# Refining an antibody Fv against a Marinococcus HPr protein

The target is an HPr family phosphocarrier protein from Marinococcus.

Target sequence: MREVIVNIDSKQTISELSNLLQPFKAEVYLRKASEGNVQEINLKSFLGLVSTRLENGERVYLLAEGEDKEKALDAVEEYLS

Starting Fv, numbered sequentially along its heavy (H:) and light (L:) chains: VH: QVQLQQSGADLVRPGASVKLSCTASGFIYVDLIMHWVKQRPEQGLEWIGRINFQSGYTKYAPKFQDKATLTADTSSNTAYLQLSSLTSEDTAVYYCGRSGNGESWGQGTTLTVSS VL: DIVMTQSQKLMSTSVGDRVSITCKASQIVDPFLAWYQQKPGQSPKPLIYLASKRFTGVPDRFTGSGSGTDFTLTINNVQSDDLADYFCLQNYELPTTFGAGTKLELK

Structure prediction before any mutation:
């Protein structure tokens, strides 16, 4: 599990993570605190991403499952940082 | 709020298979991920596995890999837990649970395996 | 697998008391530690997430604290309605694992 402080510029979209992650076999998830609970988002799902609001400065947690999970996490962490 | 409705109690013989269901209703913004948990009075709660409804991806606890099969039907928002080669050790209450936003558990399904 | 240990199996208390239930993880799980309440014949009910945050609708007399491997659920001003089993669980890594539970009963 990796902790990231979201820092993306105005030209980046979170929905592009779905495309970034397609070469990887790993399932990749993002967890963040929301009012009254924890939200977990599948980063390979375009529909899940377009319904998600992430703001710069938010603390999020990345987790992955699969053989190439470390490489997938590296890519997401680089994109969000 | 997501609500989870599980199938009713079942009584089955050793060696048989059973398929338990869990139907989600309510407003669902993001991918539904369904967990399954086994509860026995003396052994407590044991995580069986989870399924992602949209991708079909499954993850199982090692002790359940040869016992349980998780499936999902996205058109009905229903997850299934199939248990094979039933023994008395499979007698338990089985819960489904949604992870992520709005943590919720189904009411539980009591499975009794008896000769 | 991460082992979750609740060393107190049974705790006796009185209405109005303060009770602390402990949970220890075999490795760091912070902050993905949750507390659940279960009454006889009912499904588990969420109380605390992210170690210290209350789920919506949970009374403020329930507080979670701790970090790293050591966590505590504190119930202030215990009510008769608080008679239940209390479980910790970790969502830090799969498989999700649970404490054996602590049963709270009135004297």
């Amino acid at each position: 599990m990796r902790e990231v402080i979201v820092n993306i510029d105005s030209k980046q979209t979170i929905s592009e993570l779905s495309n970034l992650l397609q070469p990887f076999k790993a399932e990749v998830y993002l967890r963040k605190a929301s009012e009254g609970n924890v939200q977990e988002i599948n980063l390979k799902s375009f529909l899940g991403l377009v319904s998600t609001r992430l703001e710069n400065g938010e603390r999020v947690y990345l987790l992955a499952e699969g053989e190439d999970k470390e490489k997938a996490l590296d890519a997401v962490e680089e994109y969000l940082s | 709020q997501v609500q989870l409705q599980q199938s009713g109690a079942d009584l089955v013989r050793p060696g048989a298979s059973v398929k338990l269901s869990c139907t989600a209703s309510g407003f669902i913004y993001v991918d539904l991920i369904m967990h399954w948990v086994k509860q026995r009075p003396e052994q407590g709660l044991e995580w069986i596995g989870r399924i992602n409804f949209q991708s079909g991806y499954t993850k199982y606890a090692p002790k359940f890999q040869d016992k349980a099969t998780l499936t999902a039907d996205t058109s009905s928002n229903t997850a299934y837990l199939q248990l094979s080669s039933l023994t008395s050790e499979d007698t338990a209450v089985y819960y489904c649970g949604r992870s992520g936003n709005g943590e919720s558990w189904g009411q539980g399904t009591t499975l009794t395996v008896s000769s | 697998d991460i082992v979750m240990t609740q060393s107190q199996k049974l705790m006796s208390t009185s209405v109005g008391d303060r009770v602390s239930i402990t949970c220890k993880a075999s490795q760091i799980v912070d902050p993905f530690l949750a507390w659940y309440q279960q009454k006889p014949g009912q499904s588990p009910k969420p109380l605390i997430y992210l170690a210290s945050k209350r789920f919506t609708g949970v009374p403020d007399r329930f507080t979670g604290s701790g970090s790293g491997t050591d966590f505590t659920l504190t119930i202030n001003n215990v009510q008769s309605d608080d008679l239940a089993d209390y479980f910790c669980l970790q969502n830090y890594e799969l498989p999700t694992t649970f404490g054996a539970g602590t049963k709270l009963e009135l004297k």

Every structure and binding effect described here is computed, not measured.

## Step 1: L:P31L

Q: L:Pro31 in CDR-L1 rests against target Tyr61. Which word fits the predicted binding of the L:P31L variant: stronger or weaker?

A: Weaker, so the starting Fv remains the working design. The variant cannot be placed reliably on the target, leaving its contacts unknown. Proline restricts the backbone and may help shape this loop.

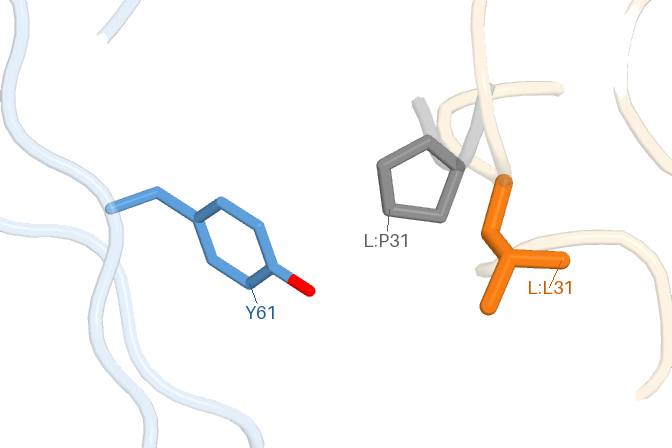
L:P31L beside target Tyr61, with the old side chain in gray, the new one in orange and the target residue in blue. Dashes in these pictures mark polar contacts in a single prediction; a bond that most other predictions lack is treated as absent in the text.

## Step 2: L:P31I

Q: Isoleucine offers target Tyr61 a beta-branched side chain in place of the same proline. What does L:P31I do to predicted affinity?

A: It reduces it, and proline stays. Again there is no dependable pose. With both leucine and isoleucine falling short, proline's shape probably matters more than hydrophobicity alone.

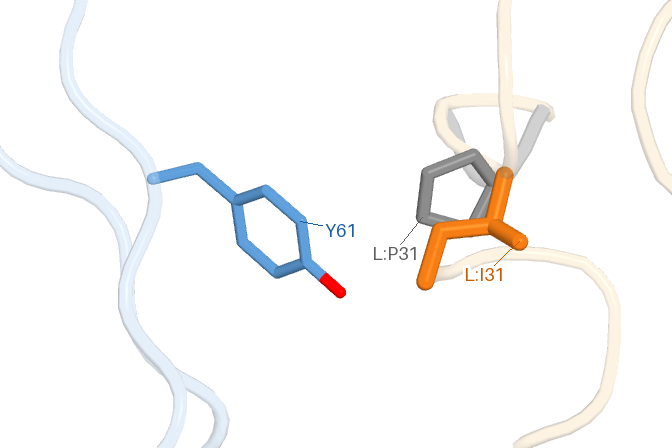
L:P31I beside target Tyr61.

## Step 3: H:N101T

Q: The backbone of H:Asn101 in CDR-H3 hydrogen-bonds to that of target Val38. Would H:N101T be expected to bind better or worse than the working design?

A: About the same, so asparagine stays. Threonine only grazes Val38, and the contacts do not explain why this costs nothing evident.

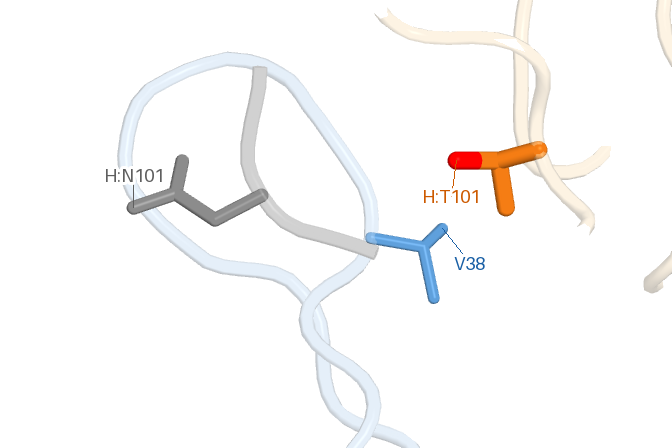
H:N101T near target Val38, with the old binder laid onto the new pose.

## Step 4: H:D31Y

Q: H:Asp31 in CDR-H1 lies against target Asn42 and hydrogen-bonds to both it and Ser45. Does H:D31Y strengthen or weaken the modelled complex?

A: It weakens it, and aspartate is retained. No trustworthy pose emerges, but a bulky ring plausibly cannot reproduce the bonds of a short carboxylate.

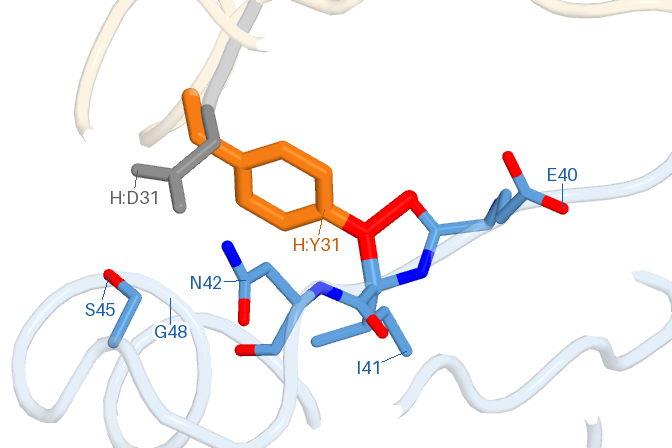
H:D31Y with target Glu40, Ile41, Asn42, Ser45 and Gly48.

## Step 5: H:N52D

Q: H:Asn52 in CDR-H2 hydrogen-bonds to target Tyr29. How does the H:N52D variant bind compared with the working design?

A: It is predicted to bind more tightly and becomes the working design. H:Asp52 bonds to target Asn42, although it sits near the like charge of Glu27. H:Lys59 replaces H:Arg50 as the salt-bridge partner of target Glu65, L:Leu94 meets that same glutamate, and H:Ser99 hydrogen-bonds to target Glu40. This wider adjustment may outweigh the local repulsion.

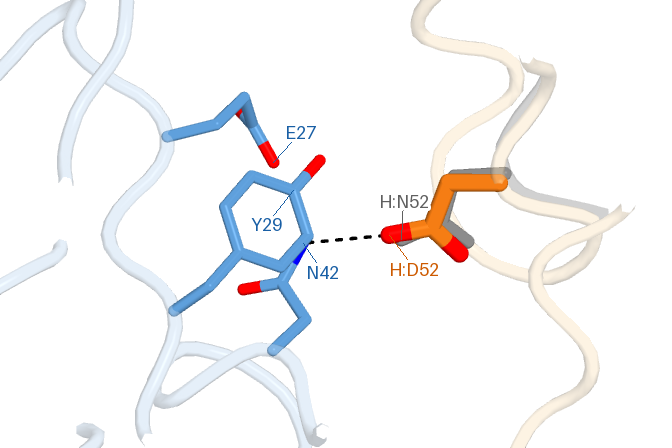
H:N52D with target Glu27, Tyr29 and Asn42.

## Step 6: L:Y49K

Q: Framework residue L:Tyr49 lies across target Gly36, Asn37 and Val38, hydrogen-bonding to the Asn37 backbone. Is predicted binding stronger or weaker with L:Y49K?

A: Weaker, so tyrosine stays. Lysine bonds to the Gly36 backbone, and H:Asp52 settles against target Tyr29, but the ring's packing is gone. A slender, flexible chain probably covers this stretch less well.

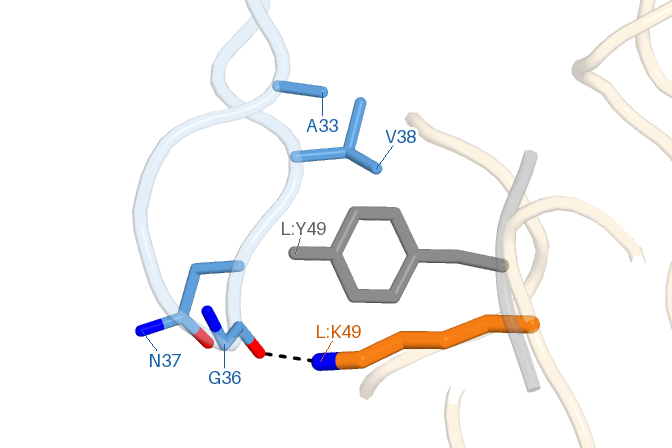
L:Y49K with target Ala33, Gly36, Asn37 and Val38.

## Step 7: L:L94F

Q: L:Leu94 in CDR-L3 touches target Glu65. What does L:L94F do to computed affinity?

A: It raises it, and the substitution is carried forward. Phenylalanine reaches target Leu63 as well as Glu65. Elsewhere, H:Asp52 gains packing against target Tyr29, and L:Lys53 against target Ala33. The larger ring likely helps by burying the nonpolar surface of Leu63.

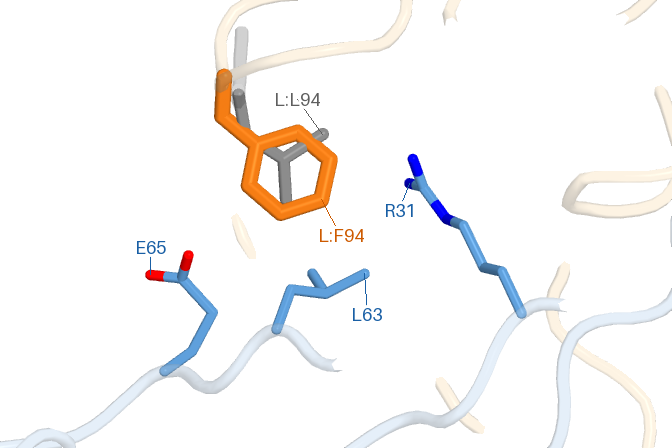
L:L94F with target Arg31, Leu63 and Glu65.

## Step 8: L:Y92F

Q: L:Tyr92 in CDR-L3 leans on target Met1. Would L:Y92F, which removes its hydroxyl, be predicted to bind better or worse?

A: Neither; it is about level with the working design, which keeps tyrosine. Phenylalanine only brushes Met1, suggesting that neither the hydroxyl nor close packing here contributes much.

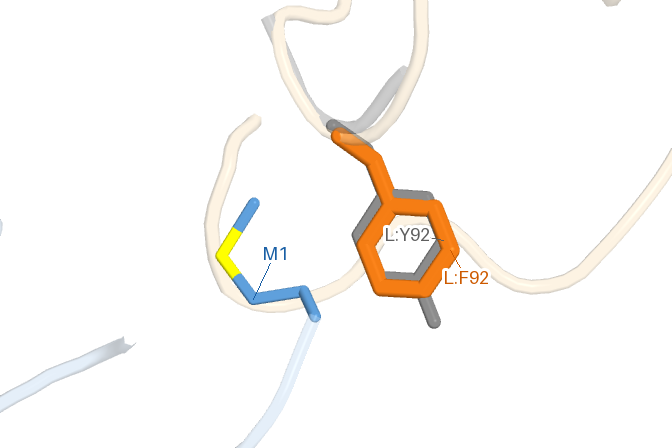
L:Y92F beside target Met1.

## Step 9: L:F55Q

Q: L:Phe55 in CDR-L2 sits against target Asn37. Does L:F55Q strengthen or weaken the predicted complex?

A: It does neither appreciably and is set aside. Glutamine hydrogen-bonds to the backbone of target Gly36, while L:Thr56 loses its backbone bond there and L:Lys53 leaves target Ala33. The gain and losses may roughly cancel.

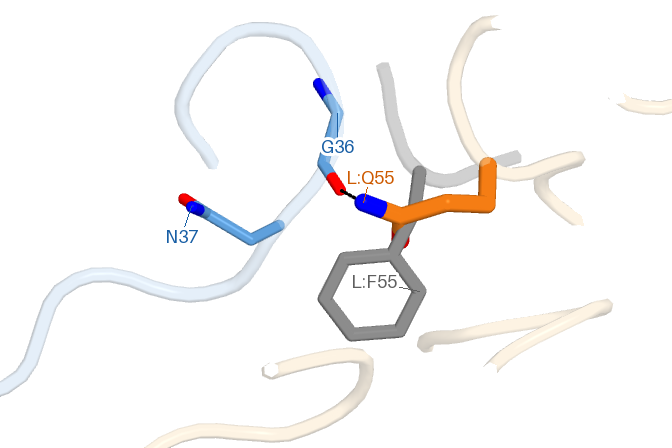
L:F55Q with target Gly36 and Asn37.

## Step 10: H:D52W

Q: H:Asp52 in CDR-H2, still near target Glu27, now touches Tyr29 and hydrogen-bonds to both Tyr29 and Asn42. How does H:D52W compare with the working design?

A: It is predicted to bind far more weakly, so aspartate stays. Its placement is too uncertain to read contacts from. Tryptophan is probably too large for a site that suits a short polar side chain.

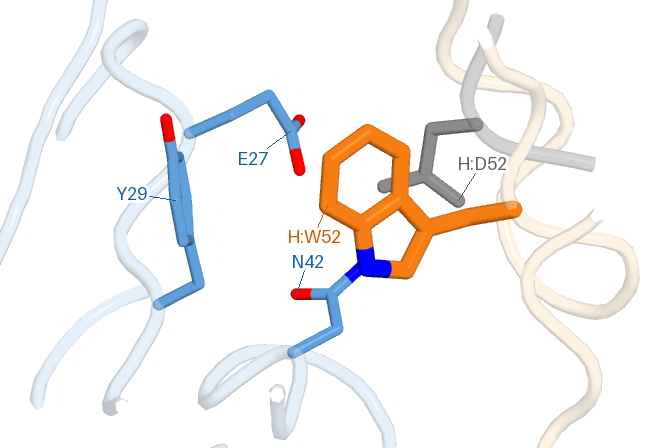
H:D52W with target Glu27, Tyr29 and Asn42.

## Step 11: L:F55V

Q: L:F55V swaps the CDR-L2 ring touching target Asn37 for a small branched side chain. Pick the word for its predicted binding: stronger or weaker?

A: Stronger, and valine joins the working design. It scarcely reaches target Gly36, but new packing appears between H:Tyr29 and target Ser51, H:Val30 and target Ile41, and H:Ser99 and target Glu40. Hydrogen bonds from H:Ser55 to target Glu27 and from L:Tyr49 to the target Asn37 backbone disappear, as does the contact of L:Leu50 with target Ala33. Valine's own contact cannot explain the gain. Being shorter than phenylalanine or glutamine, it may let the Fv settle differently.

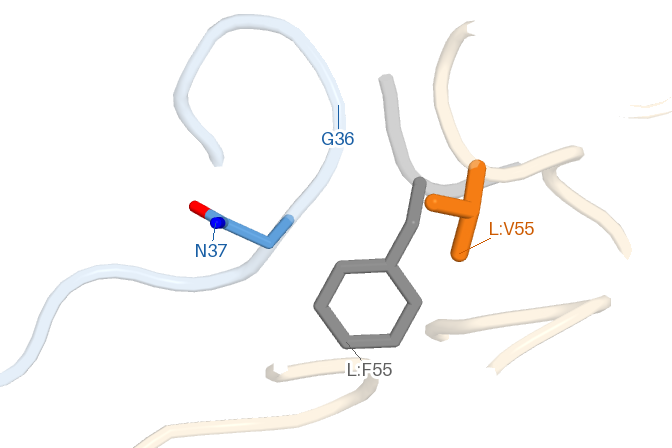
L:F55V with target Gly36 and Asn37.

## Step 12: H:Y57R

Q: H:Tyr57 in CDR-H2 spans target Glu27 and Glu65. What does H:Y57R, placing a positive charge by these acids, do to predicted affinity?

A: It reduces it greatly, and tyrosine stays. Arginine touches Glu27 but forms no salt bridge and misses Glu65, while H:Val30 parts from target Ile41. The ring's fit seems to count for more than complementary charge.

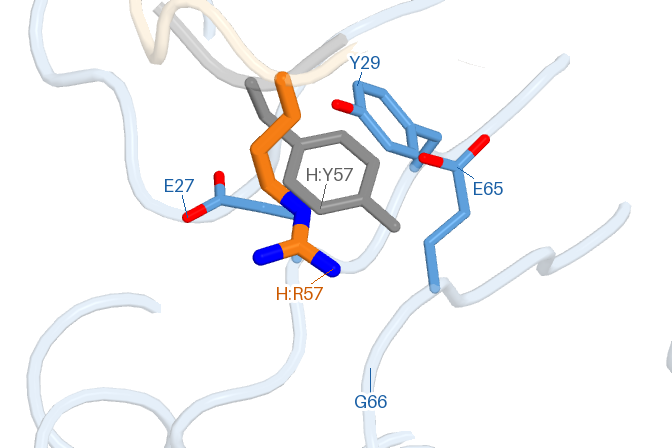
H:Y57R with target Glu27, Tyr29, Glu65 and Gly66.

## Step 13: L:F32W

Q: L:Phe32 in CDR-L1 nestles among target Met1, Arg31 and Tyr61. Would L:F32W be expected to bind better or worse than the working design?

A: About the same, so phenylalanine is kept. Tryptophan holds those contacts and adds target Val38, but L:Tyr92 loses touch with Met1. The extra bulk appears to redistribute packing without improving it.

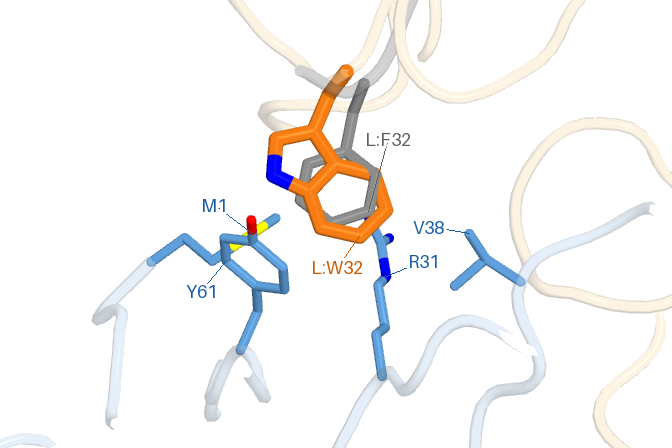
L:F32W with target Met1, Arg31, Val38 and Tyr61.

## Step 14: L:Y49H

Q: Framework L:Tyr49 still covers target Gly36, Asn37 and Val38, now bonding to the Gly36 backbone. Does L:Y49H strengthen or weaken the modelled complex?

A: It weakens it and is dropped. Histidine keeps Asn37 and Val38 but loses Gly36, and H:Glu103 no longer bonds to Asn37. New contacts of L:Leu50 with target Ala33 and L:Phe94 with target Glu65 do not compensate. Lysine offers a bond and histidine some packing, so tyrosine's advantage may be that it supplies both.

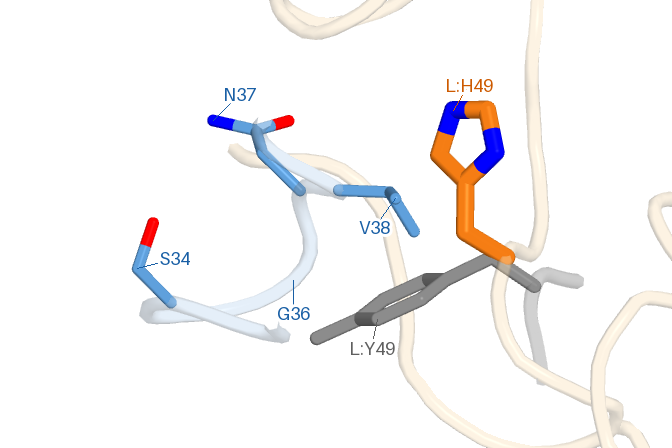
L:Y49H with target Ser34, Gly36, Asn37 and Val38.

## Step 15: L:Y92W

Q: L:Y92W enlarges the CDR-L3 ring resting on target Met1. How does this variant bind compared with the working design?

A: It is predicted to bind about equally, and tyrosine remains. Tryptophan touches target Met1 and Tyr61, and L:Leu50 regains target Ala33. However, H:Gln54 loses packing against target Ser45, and H:Ser99 loses its hold on target Glu40. Gains on one chain may be offset on the other.

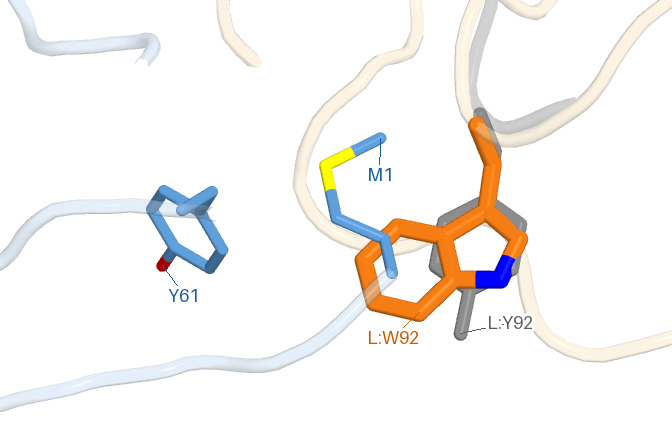
L:Y92W with target Met1 and Tyr61.

## Step 16: H:Y57L

Q: H:Y57L puts an aliphatic side chain where the CDR-H2 tyrosine meets target Glu27 and Glu65. Is predicted binding stronger or weaker?

A: Much weaker, so the working design stands. Leucine, like arginine, touches only Glu27. L:Tyr49 regains its bond to the target Asn37 backbone, but H:Val30 and H:Gln54 lose packing against target Ile41 and Ser45 respectively, and H:Ser99 loses its bond to target Glu40. Both substitutions suggest that a ring spanning the two glutamates steadies the heavy chain.

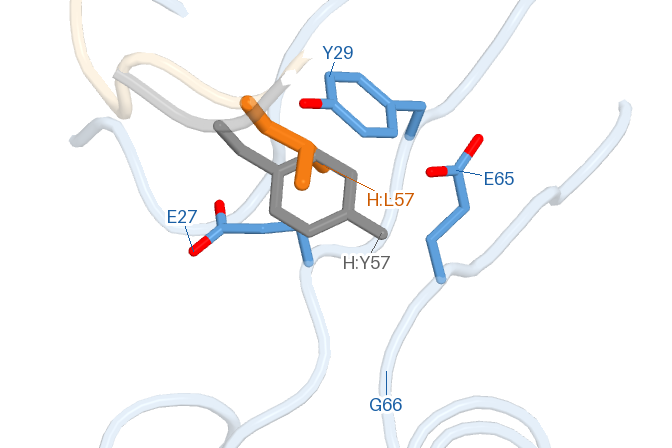
H:Y57L with target Glu27, Tyr29, Glu65 and Gly66.

## The final design and what the target wants

The best design is H:N52D + L:F55V + L:L94F. It is predicted to bind far better than the starting Fv, with moderate confidence in the modelled interface.

Final sequence: VH: QVQLQQSGADLVRPGASVKLSCTASGFIYVDLIMHWVKQRPEQGLEWIGRIDFQSGYTKYAPKFQDKATLTADTSSNTAYLQLSSLTSEDTAVYYCGRSGNGESWGQGTTLTVSS VL: DIVMTQSQKLMSTSVGDRVSITCKASQIVDPFLAWYQQKPGQSPKPLIYLASKRVTGVPDRFTGSGSGTDFTLTINNVQSDDLADYFCLQNYEFPTTFGAGTKLELK

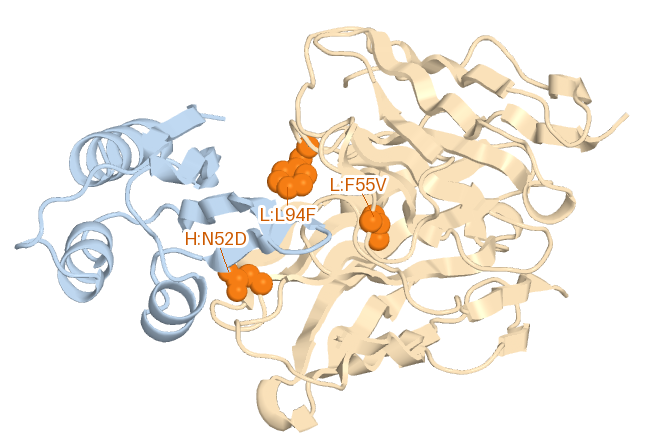
The final complex, with the target in pale blue, the binder in pale orange and side chains that differ from the start as orange spheres.

On the heavy chain, the predictions favor short hydrogen-bonding side chains at H:Asp31, facing target Ser45, and H:Asp52, facing target Tyr29 and Asn42. They also favor the H:Tyr57 ring across target Glu27 and Glu65. Salt bridges from H:Arg50 to target Glu40 and H:Lys59 to target Glu65 accompany these contacts, though neither is tested directly.

On the light chain, they favor L:Pro31 against target Tyr61, framework L:Tyr49 over target Gly36 to Val38, an aromatic L:Phe94 reaching target Leu63, and a compact L:Val55. L:Phe32 and L:Tyr92 tolerate the other aromatics tried, and H:Asn101 tolerates threonine, all without predicted gain.

The predictions argue against large aromatics in place of H:Asp31 or H:Asp52, branched aliphatics in place of L:Pro31, and giving up L:Tyr49 or H:Tyr57, even when a charged replacement looks complementary.